Side-chain requirements of a nanobody against a Bacillota STAS/SEC14 protein

The target is a STAS/SEC14 domain-containing protein from a Bacillota bacterium, possibly represented here by one domain. The binder is a 121-residue nanobody, numbered sequentially along its chain.

Target: MEIKTLTHKGKELLYLDFSYGDMLDKKQEVLNLIEEAKSYIAKQAPNSLLTLTNVTGLRFSMELVNTIKDFSLHNQPYVKAAAIVGIAGIQKVAYDAVIKLTKRNIPLFPSVEEAMDWLVEQ

Starting nanobody: QVQLVESGGGLVQAGGSLRLSCAASGFTSSDYVVHWYRQAPGKEREWVAAIIDDDSNTHYADSVKGRFTISRDNAKNTVYLQMNSLKPEDTAVYYCNVLAEDEGGDIVEYWGQGTQVTVSS

The predicted pose of the binder on its target:
């Protein structure tokens, strides 16, 4: 799990890699990464970020729903466009719940490459 | 006060059907998400089904797909789980779980007390 910037087709993307994170047995590691991301994002210009979030293999906990909502609201003034990869199975239930409750819609992509291609056109 | 009351459990023979109800009260809107979970003796609680909106956005665990149907009646603030082709392996306490926004804007999780389903062979 990590946060890093990527360059794709001449544009900078913020990559939020939560892949194989574990809210059930290693909750604090996931929460620490979220706080690191919030701190980084808060230093950026308004409406400037292209963000890619990877949740492949993330073990979900219902405690995360409130944290995701808070994270989404925190980031909203800074994010020009956002994309998610790695939603499968039970994660889709959590994704749909968060979208319903926050009234945001962040598009899902089947791969990192497709998400990056879409993001650089925004 | 938010309250969840499950009902409709009972004893049924394998191959039979039951319909569970989750009556929700104390919510100020119908903008809440409902899950069904179940817990068999000696096992961890497992997720069964979810309804995100009305019947247009539903999800099922692989073990119940094609046999169970989740639905909701927003006018009655009630969610249903229609359980068909029941198997002894479906024997469990079934719990209603609701995710909703509170007055302060936080997402809160609510659990019912559960309703027993027993499927005899």
């Amino acid at each position: 799990m990590e946060i890093k910037t990527l360059t794709h087709k001449g544009k900078e993307l913020l990559y939020l890699d939560f892949s194989y994170g574990d809210m059930l047995d290693k909750k604090q590691e996931v929460l620490n990464l979220i706080e690191e991301a919030k701190s980084y994002i808060a230093k950026q210009a308004p409406n400037s970020l292209l963000t890619l979030t990877n949740v492949t293999g993330l073990r979900f906990s219902m405690e995360l729903v409130n944290t995701i909502k808070d994270f989404s609201l925190h980031n909203q003034p800074y994010v020009k466009a956002a994309a998610i990869v790695g939603i499968a199975g039970i994660q889709k239930v959590a994704y749909d719940a968060v979208i319903k409750l926050t009234k945001r819609n962040i598009p899902l992509f089947p791969s990192v490459e497709e998400a990056m291609d879409w993001l650089v056109e925004q | 006060q938010v309250q969840l009351v499950e009902s409709g459990g009972g004893l049924v023979q394998a191959g039979g059907s039951l319909r569970l109800s989750c009556a929700a009260s104390g919510f100020t809107s119908s903008d809440y998400v409902v899950h069904w979970y179940r817990q068999a003796p000696g096992k961890e609680r497992e997720w069964v089904a979810a309804i995100i909106d009305d019947d247009s956005n539903t999800h099922y665990a692989d073990s119940v797909k094609g046999r169970f149907t989740i639905s909701r009646d927003n006018a009655k603030n009630t969610v249903y789980l229609q359980m068909n082709s029941l198997k002894p392996e479906d024997t469990a306490v079934y719990y209603c779980n609701v995710l909703a926004e509170d007055e302060g804007g936080d997402i809160v999780e609510y659990w019912g007390q559960g309703t027993q389903v027993t499927v005899s062979s």

The target site comprises helical residues Val65, Asn66, Lys69, Ile90, Lys92, Val93, Asp96, Ala97, Lys100 and Leu101, with loop residues Arg59, Met62 and Gly89. All structures and effects on binding are computed rather than measured. Each mutant carries swaps in the nanobody and is compared with the working design, the best so far. Initially this is the starting sequence, which has no reliable placement on the target.

1. Asn57Ser/Ile107Val shortens a side chain in each of CDR2 and CDR3, neither with known contacts. Were the binder to take on these swaps, the predicted result would be a loss of binding. The mutant also lacks a dependable pose, so contacts offer no explanation.

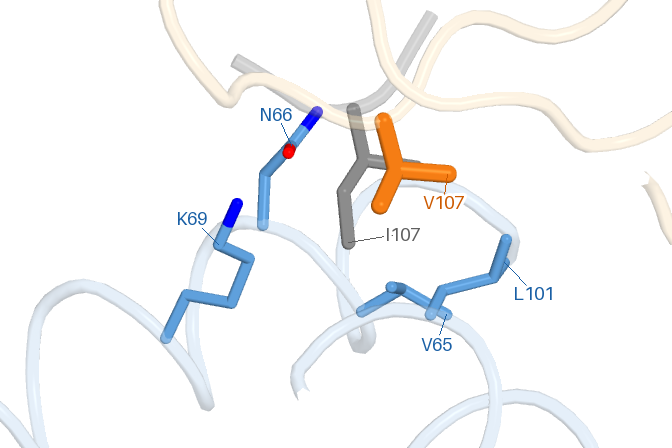
Ile107Val near target Val65, Asn66, Lys69 and Leu101, with the old side chain gray, the new one orange and target residues blue. These views use one predicted model apiece and draw its polar contacts as dashes; the text goes by what most predictions agree on, which may be fewer bonds.

2. Asp53Tyr/Leu99Val/Asp106Gly removes two acids and trims a leucine, again without established partners. Predicted affinity stands below that of the working design, and the placement stays unresolved.

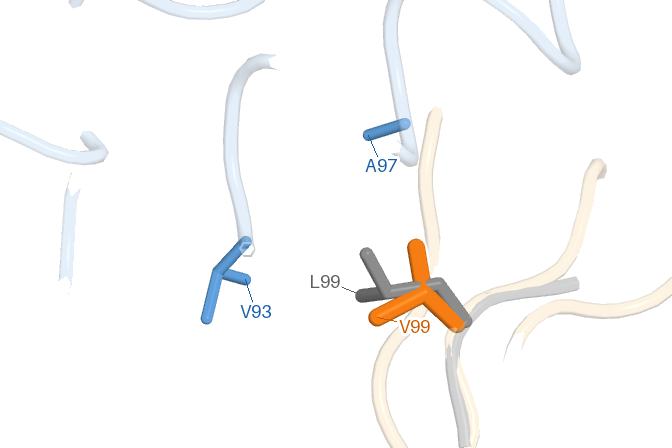
Leu99Val near target Val93 and Ala97, with the old binder superposed on the new pose.

3. Ala50Gln/Ile107Phe enlarges two residues whose contacts are unknown. This variant's modelled engagement likely fades, and the added bulk yields no convincing complex.

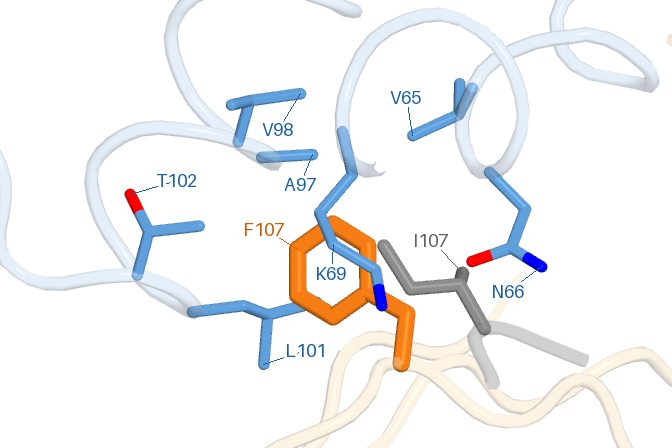
Ile107Phe near target Val65, Asn66, Lys69, Ala97 and Leu101.

4. Ile107Met exchanges the same unplaced, branched side chain for a flexible one. Adopting it would be expected to weaken binding. The swap alone is responsible, but without a trustworthy pose the cause is unclear.

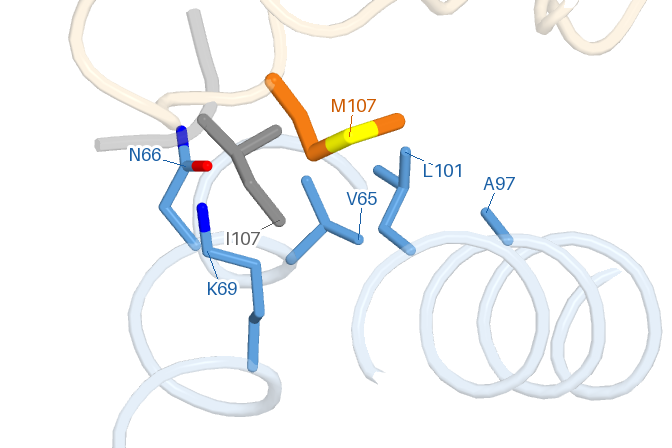
Ile107Met near target Val65, Asn66, Lys69, Ala97 and Leu101.

5. Asp31Ile/Glu101Asp/Ile107His alters CDR1 and CDR3 residues with no assigned partners. Computed affinity falls below that of the working design. No reliable interface emerges, and the starting sequence is kept.

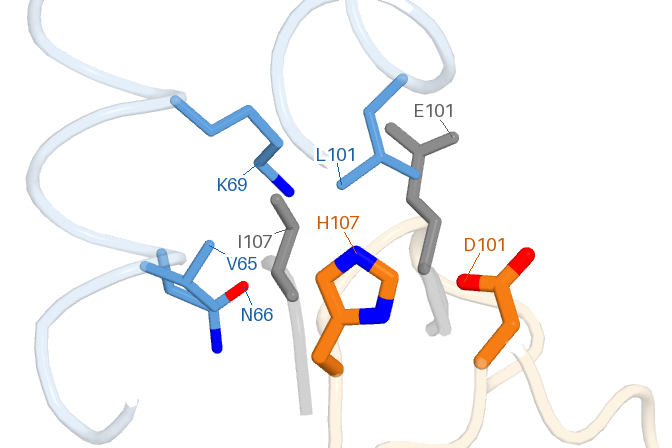
Ile107His/Glu101Asp near target Val65, Asn66, Lys69 and Leu101.

6. His35Ile/Leu99Asn/Glu101Leu makes two positions hydrophobic and one polar, where contacts are so far undefined. Predicted engagement intensifies greatly, and the mutant becomes the working design. In the now credible pose, binder Ile35 packs against target Met62 and Val93, binder Leu101 meets the target's own Leu101, and binder Asn99 grazes target Met62, Val65 and Leu101. Aliphatic side chains plausibly suit this nonpolar patch better than histidine and glutamate, though no swap is isolated.

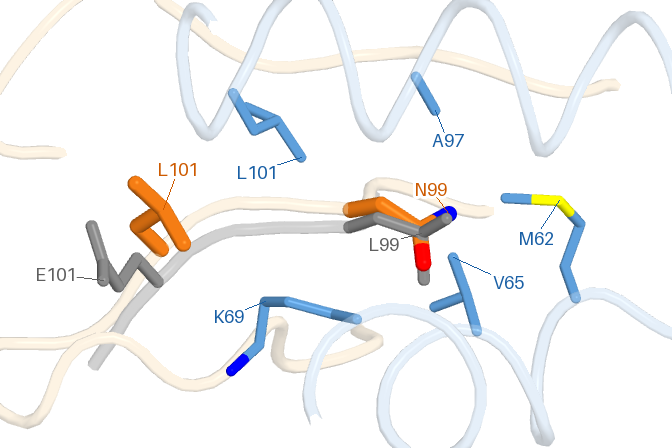
Leu99Asn/Glu101Leu near target Met62, Val65, Lys69, Ala97 and Leu101.

7. Ile52Met/Val108Gly replaces an isoleucine resting on target Asp96 and Lys100 and a valine with no persistent contact. Were the binder to accept both, the predicted loss of binding would be large. The pose becomes uncertain again. Methionine may fit less snugly, or glycine may loosen CDR3.

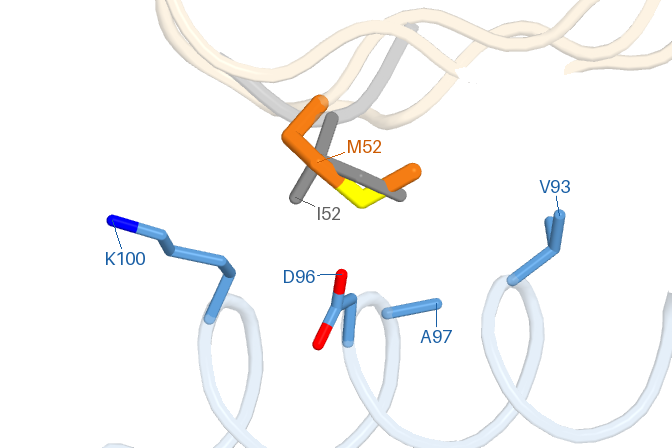
Ile52Met near target Val93, Asp96, Ala97 and Lys100.

8. Ser30Asp/Ile35His/Asn99Leu changes a serine without a steady partner and reverses two earlier swaps, where Ile35 packs on target Met62 and Val93 and Asn99 makes only light contacts. Expected affinity stands below that of the working design. Binder His35 merely brushes target Val93 and Asp30 finds no partner, although binder Leu99 packs on target Met62 and binder Val33 gains target Lys100. Poorer packing at position 35 is a likely cost.

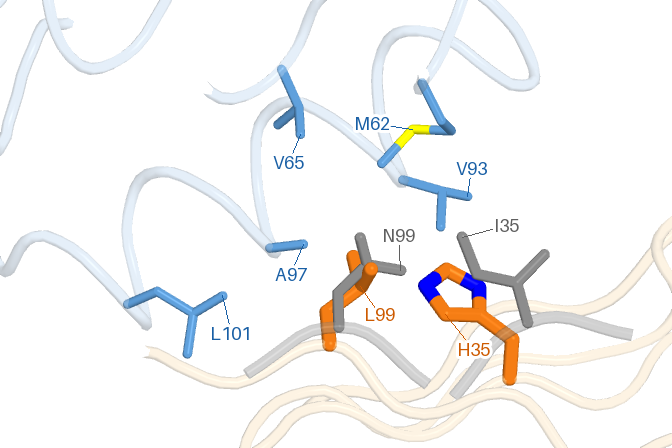
Asn99Leu/Ile35His near target Met62, Val65, Val93, Ala97 and Leu101.

9. Asp31Gln/Ala100Met/Asp106Lys replaces two acids and an alanine. Asp31 forms a salt bridge with target Lys100, Asp106 forms one with target Lys69 while lying near target Asp70, and Ala100 skims target Leu101. Modelled engagement likely fades. Binder Gln31 hydrogen-bonds to target Lys100, Met100 still only skims target Leu101, and Lys106 hardly reaches target Asn66 and Lys69. Losing both salt bridges, with a positive charge now facing target Lys69, may account for the decline.

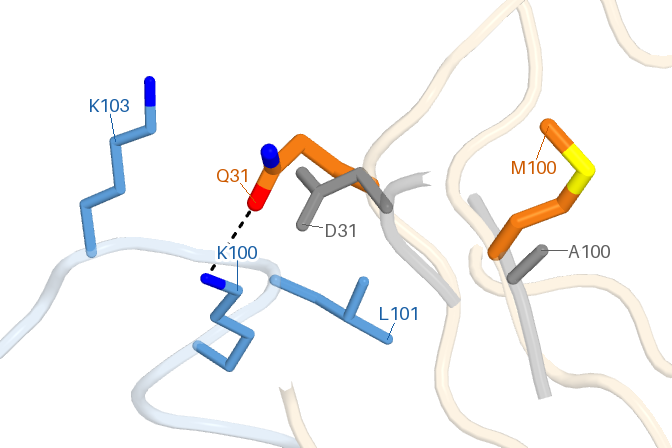
Asp31Gln/Ala100Met near target Lys100, Leu101 and Lys103.

10. Glu109Gly removes a CDR3 side chain that lightly touches target Met62 and Glu63. Making this swap would be predicted to improve binding, and it is carried forward. The glycine has no lasting contact, but binder Asp106 now packs on target Asn66. Removing an acid near target Glu63 may relieve repulsion, or the freer backbone may let the loop settle.

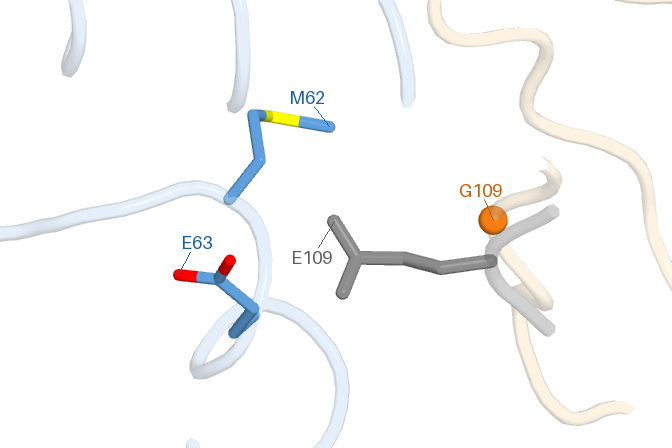
Glu109Gly near target Met62 and Glu63.

11. Ile35Tyr/His59Arg enlarges the isoleucine on target Met62 and Val93, and a histidine that packs on target Lys92 and Val93 and hydrogen-bonds to target Asp96. Predicted affinity stands far below that of the working design. Both new residues reach target Val93, but Tyr35 loses Met62, and Arg59 bridges to Asp96 while bringing its charge close to Lys92. Binder Trp47 and Ala50 lose target Gly89 and Val93, respectively. Crowding and repulsion probably outweigh the new salt bridge.

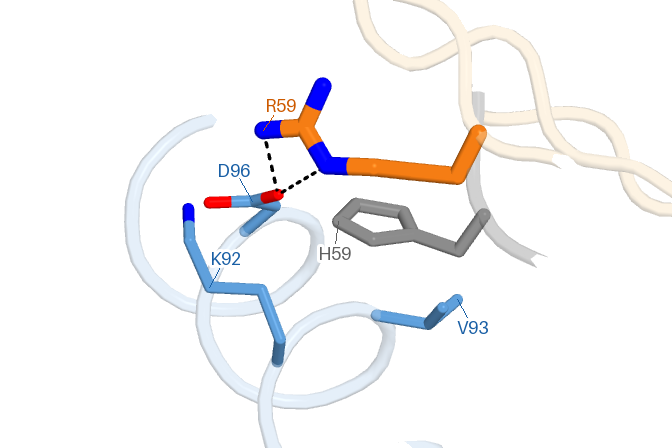
His59Arg near target Lys92, Val93 and Asp96.

12. Asp31Glu/Ile52Arg/Gly105Tyr alters the acid paired with target Lys100, the isoleucine on target Asp96 and Lys100, and a glycine whose backbone hydrogen-bonds to target Lys69. Computed engagement fades sharply. The salt bridge and backbone bond survive, but binder Arg52 scarcely touches target Asp96, and the pose shifts. Binder Val33 trades target Ala97 and Leu101 for Val93, binder Ile35 trades Val93 for Ile90, and binder Glu44 approaches the like-charged target Asp22. As with methionine, losing isoleucine's compact shape at position 52 is a plausible cause.

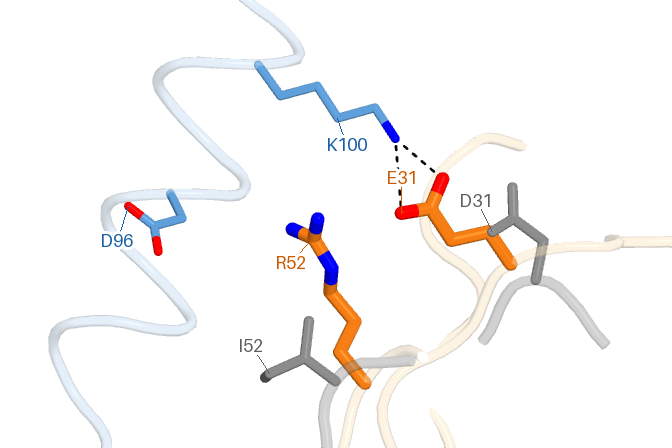
Ile52Arg/Asp31Glu near target Asp96 and Lys100, with the old binder superposed on the new pose.

13. Asn57Tyr/Leu101Glu replaces an asparagine grazing target Asp96 and the leucine packed on target Leu101. Were both introduced, a large loss of binding would be expected. Binder Tyr57 packs on target Asp96, but Glu101 only brushes target Lys69 and Leu101. Binder Asp106 leaves target Asn66, Lys69 and Asp70, forfeiting its salt bridge. A carboxylate seems ill suited to this hydrophobic contact and may displace neighbouring CDR3 residues.

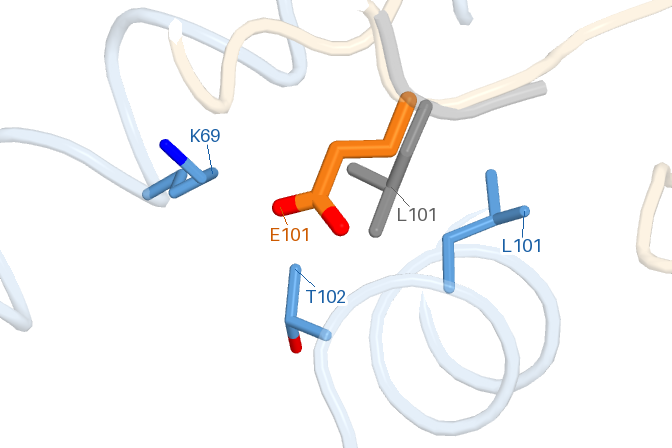
Leu101Glu near target Lys69, Leu101 and Thr102.

14. Asp31Trp/Asp53Gln removes two acids at target Lys100, the first salt-bridged to it and the second packed against it. Predicted affinity stands above that of the working design, which this mutant replaces. Binder Trp31 has no stable contact, while Gln53 both packs on and hydrogen-bonds to target Lys100. Binder Tyr32 now lies against target Ala97 and Lys100 and hydrogen-bonds to the Ala97 backbone. Binder Val33 gives up target Ala97 and Leu101, and Ile35 gives up target Val93. The new tyrosine and glutamine contacts apparently more than repay these losses and the salt bridge, though neither swap can be credited alone.

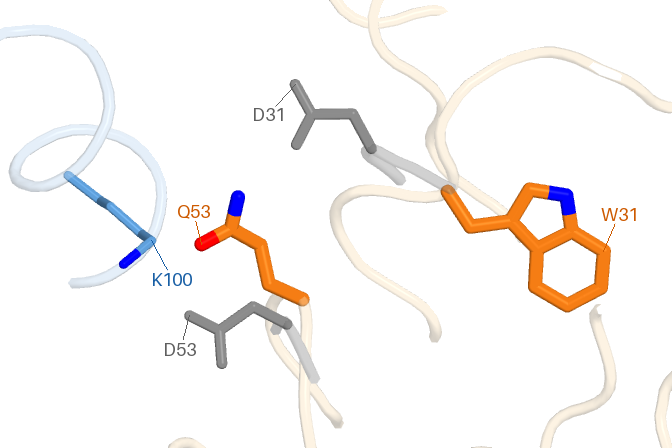
Asp53Gln/Asp31Trp near target Lys100, with the old binder superposed on the new pose.

15. Tyr32Thr/Leu101Phe replaces the leucine on target Leu101 and the tyrosine that covers target Ala97, Lys100 and Leu101 while bonding to the Ala97 backbone. Modelled engagement fades steeply. Binder Thr32 makes no steady contact, and Ile52 loses target Ala97. Binder Phe101 packs on target Lys100 and Leu101, and Trp31 gains target Lys100, but these contacts seemingly cannot replace the tyrosine's ring and hydrogen bond.

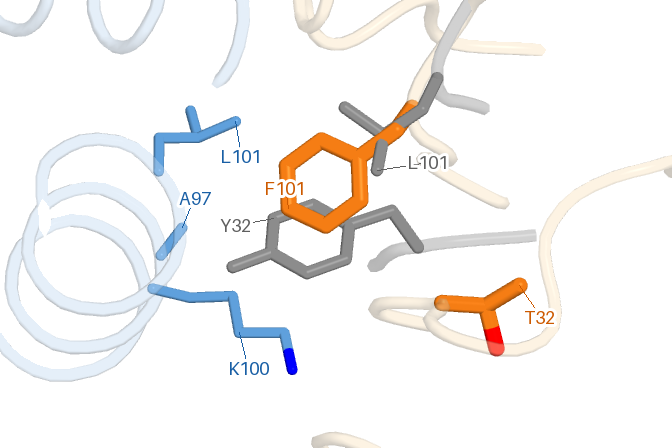
Tyr32Thr/Leu101Phe near target Ala97, Lys100 and Leu101.

The best design overall is mutant 14, which carries Asp31Trp/His35Ile/Asp53Gln/Leu99Asn/Glu101Leu/Glu109Gly. It has a confidently modelled interface and is predicted to bind far better than the start.

Final nanobody: QVQLVESGGGLVQAGGSLRLSCAASGFTSSWYVVIWYRQAPGKEREWVAAIIQDDSNTHYADSVKGRFTISRDNAKNTVYLQMNSLKPEDTAVYYCNVNALDEGGDIVGYWGQGTQVTVSS

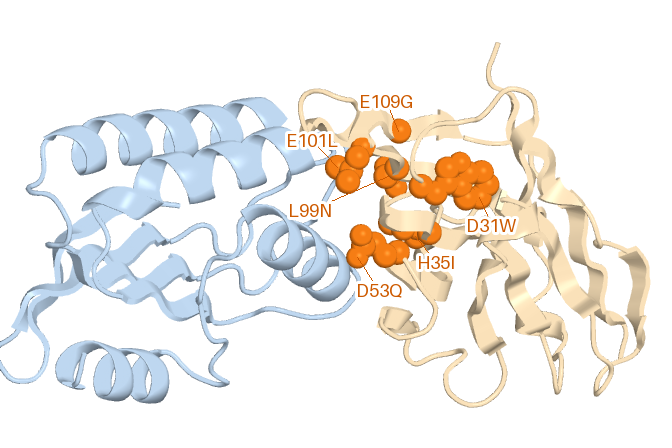
The final complex, with the target pale blue, the binder pale orange and side chains that differ from the start as orange spheres.

The predictions favor a binder that covers the target's nonpolar patch with closely fitting side chains. Binder Ile35 and Asn99 lie on target Met62, binder Leu101 and Ile107 on target Leu101, and binder Ile52 on target Val93, Asp96 and Ala97. Binder Tyr32 adds an aromatic ring and a hydrogen bond at target Ala97, while Tyr37, Trp47 and Ala50 together cover target Gly89, Ile90 and Val93.

Around this patch, the models favor neutral hydrogen-bonding residues at binder positions 53 and 59, facing target Lys100 and Asp96, and acids at 44 and 106, facing target Arg59 and Lys69. The binder backbone at 105 and 107 bonds to target Lys69 and Asn66, respectively.

The only gain traced to a single swap favors glycine over glutamate at binder position 109. The other cautions rest mostly on combined swaps. They argue against an acid at 101, a positive charge at 59 or 106, histidine or tyrosine at 35, a long flexible side chain at 52, and a small residue in place of Tyr32.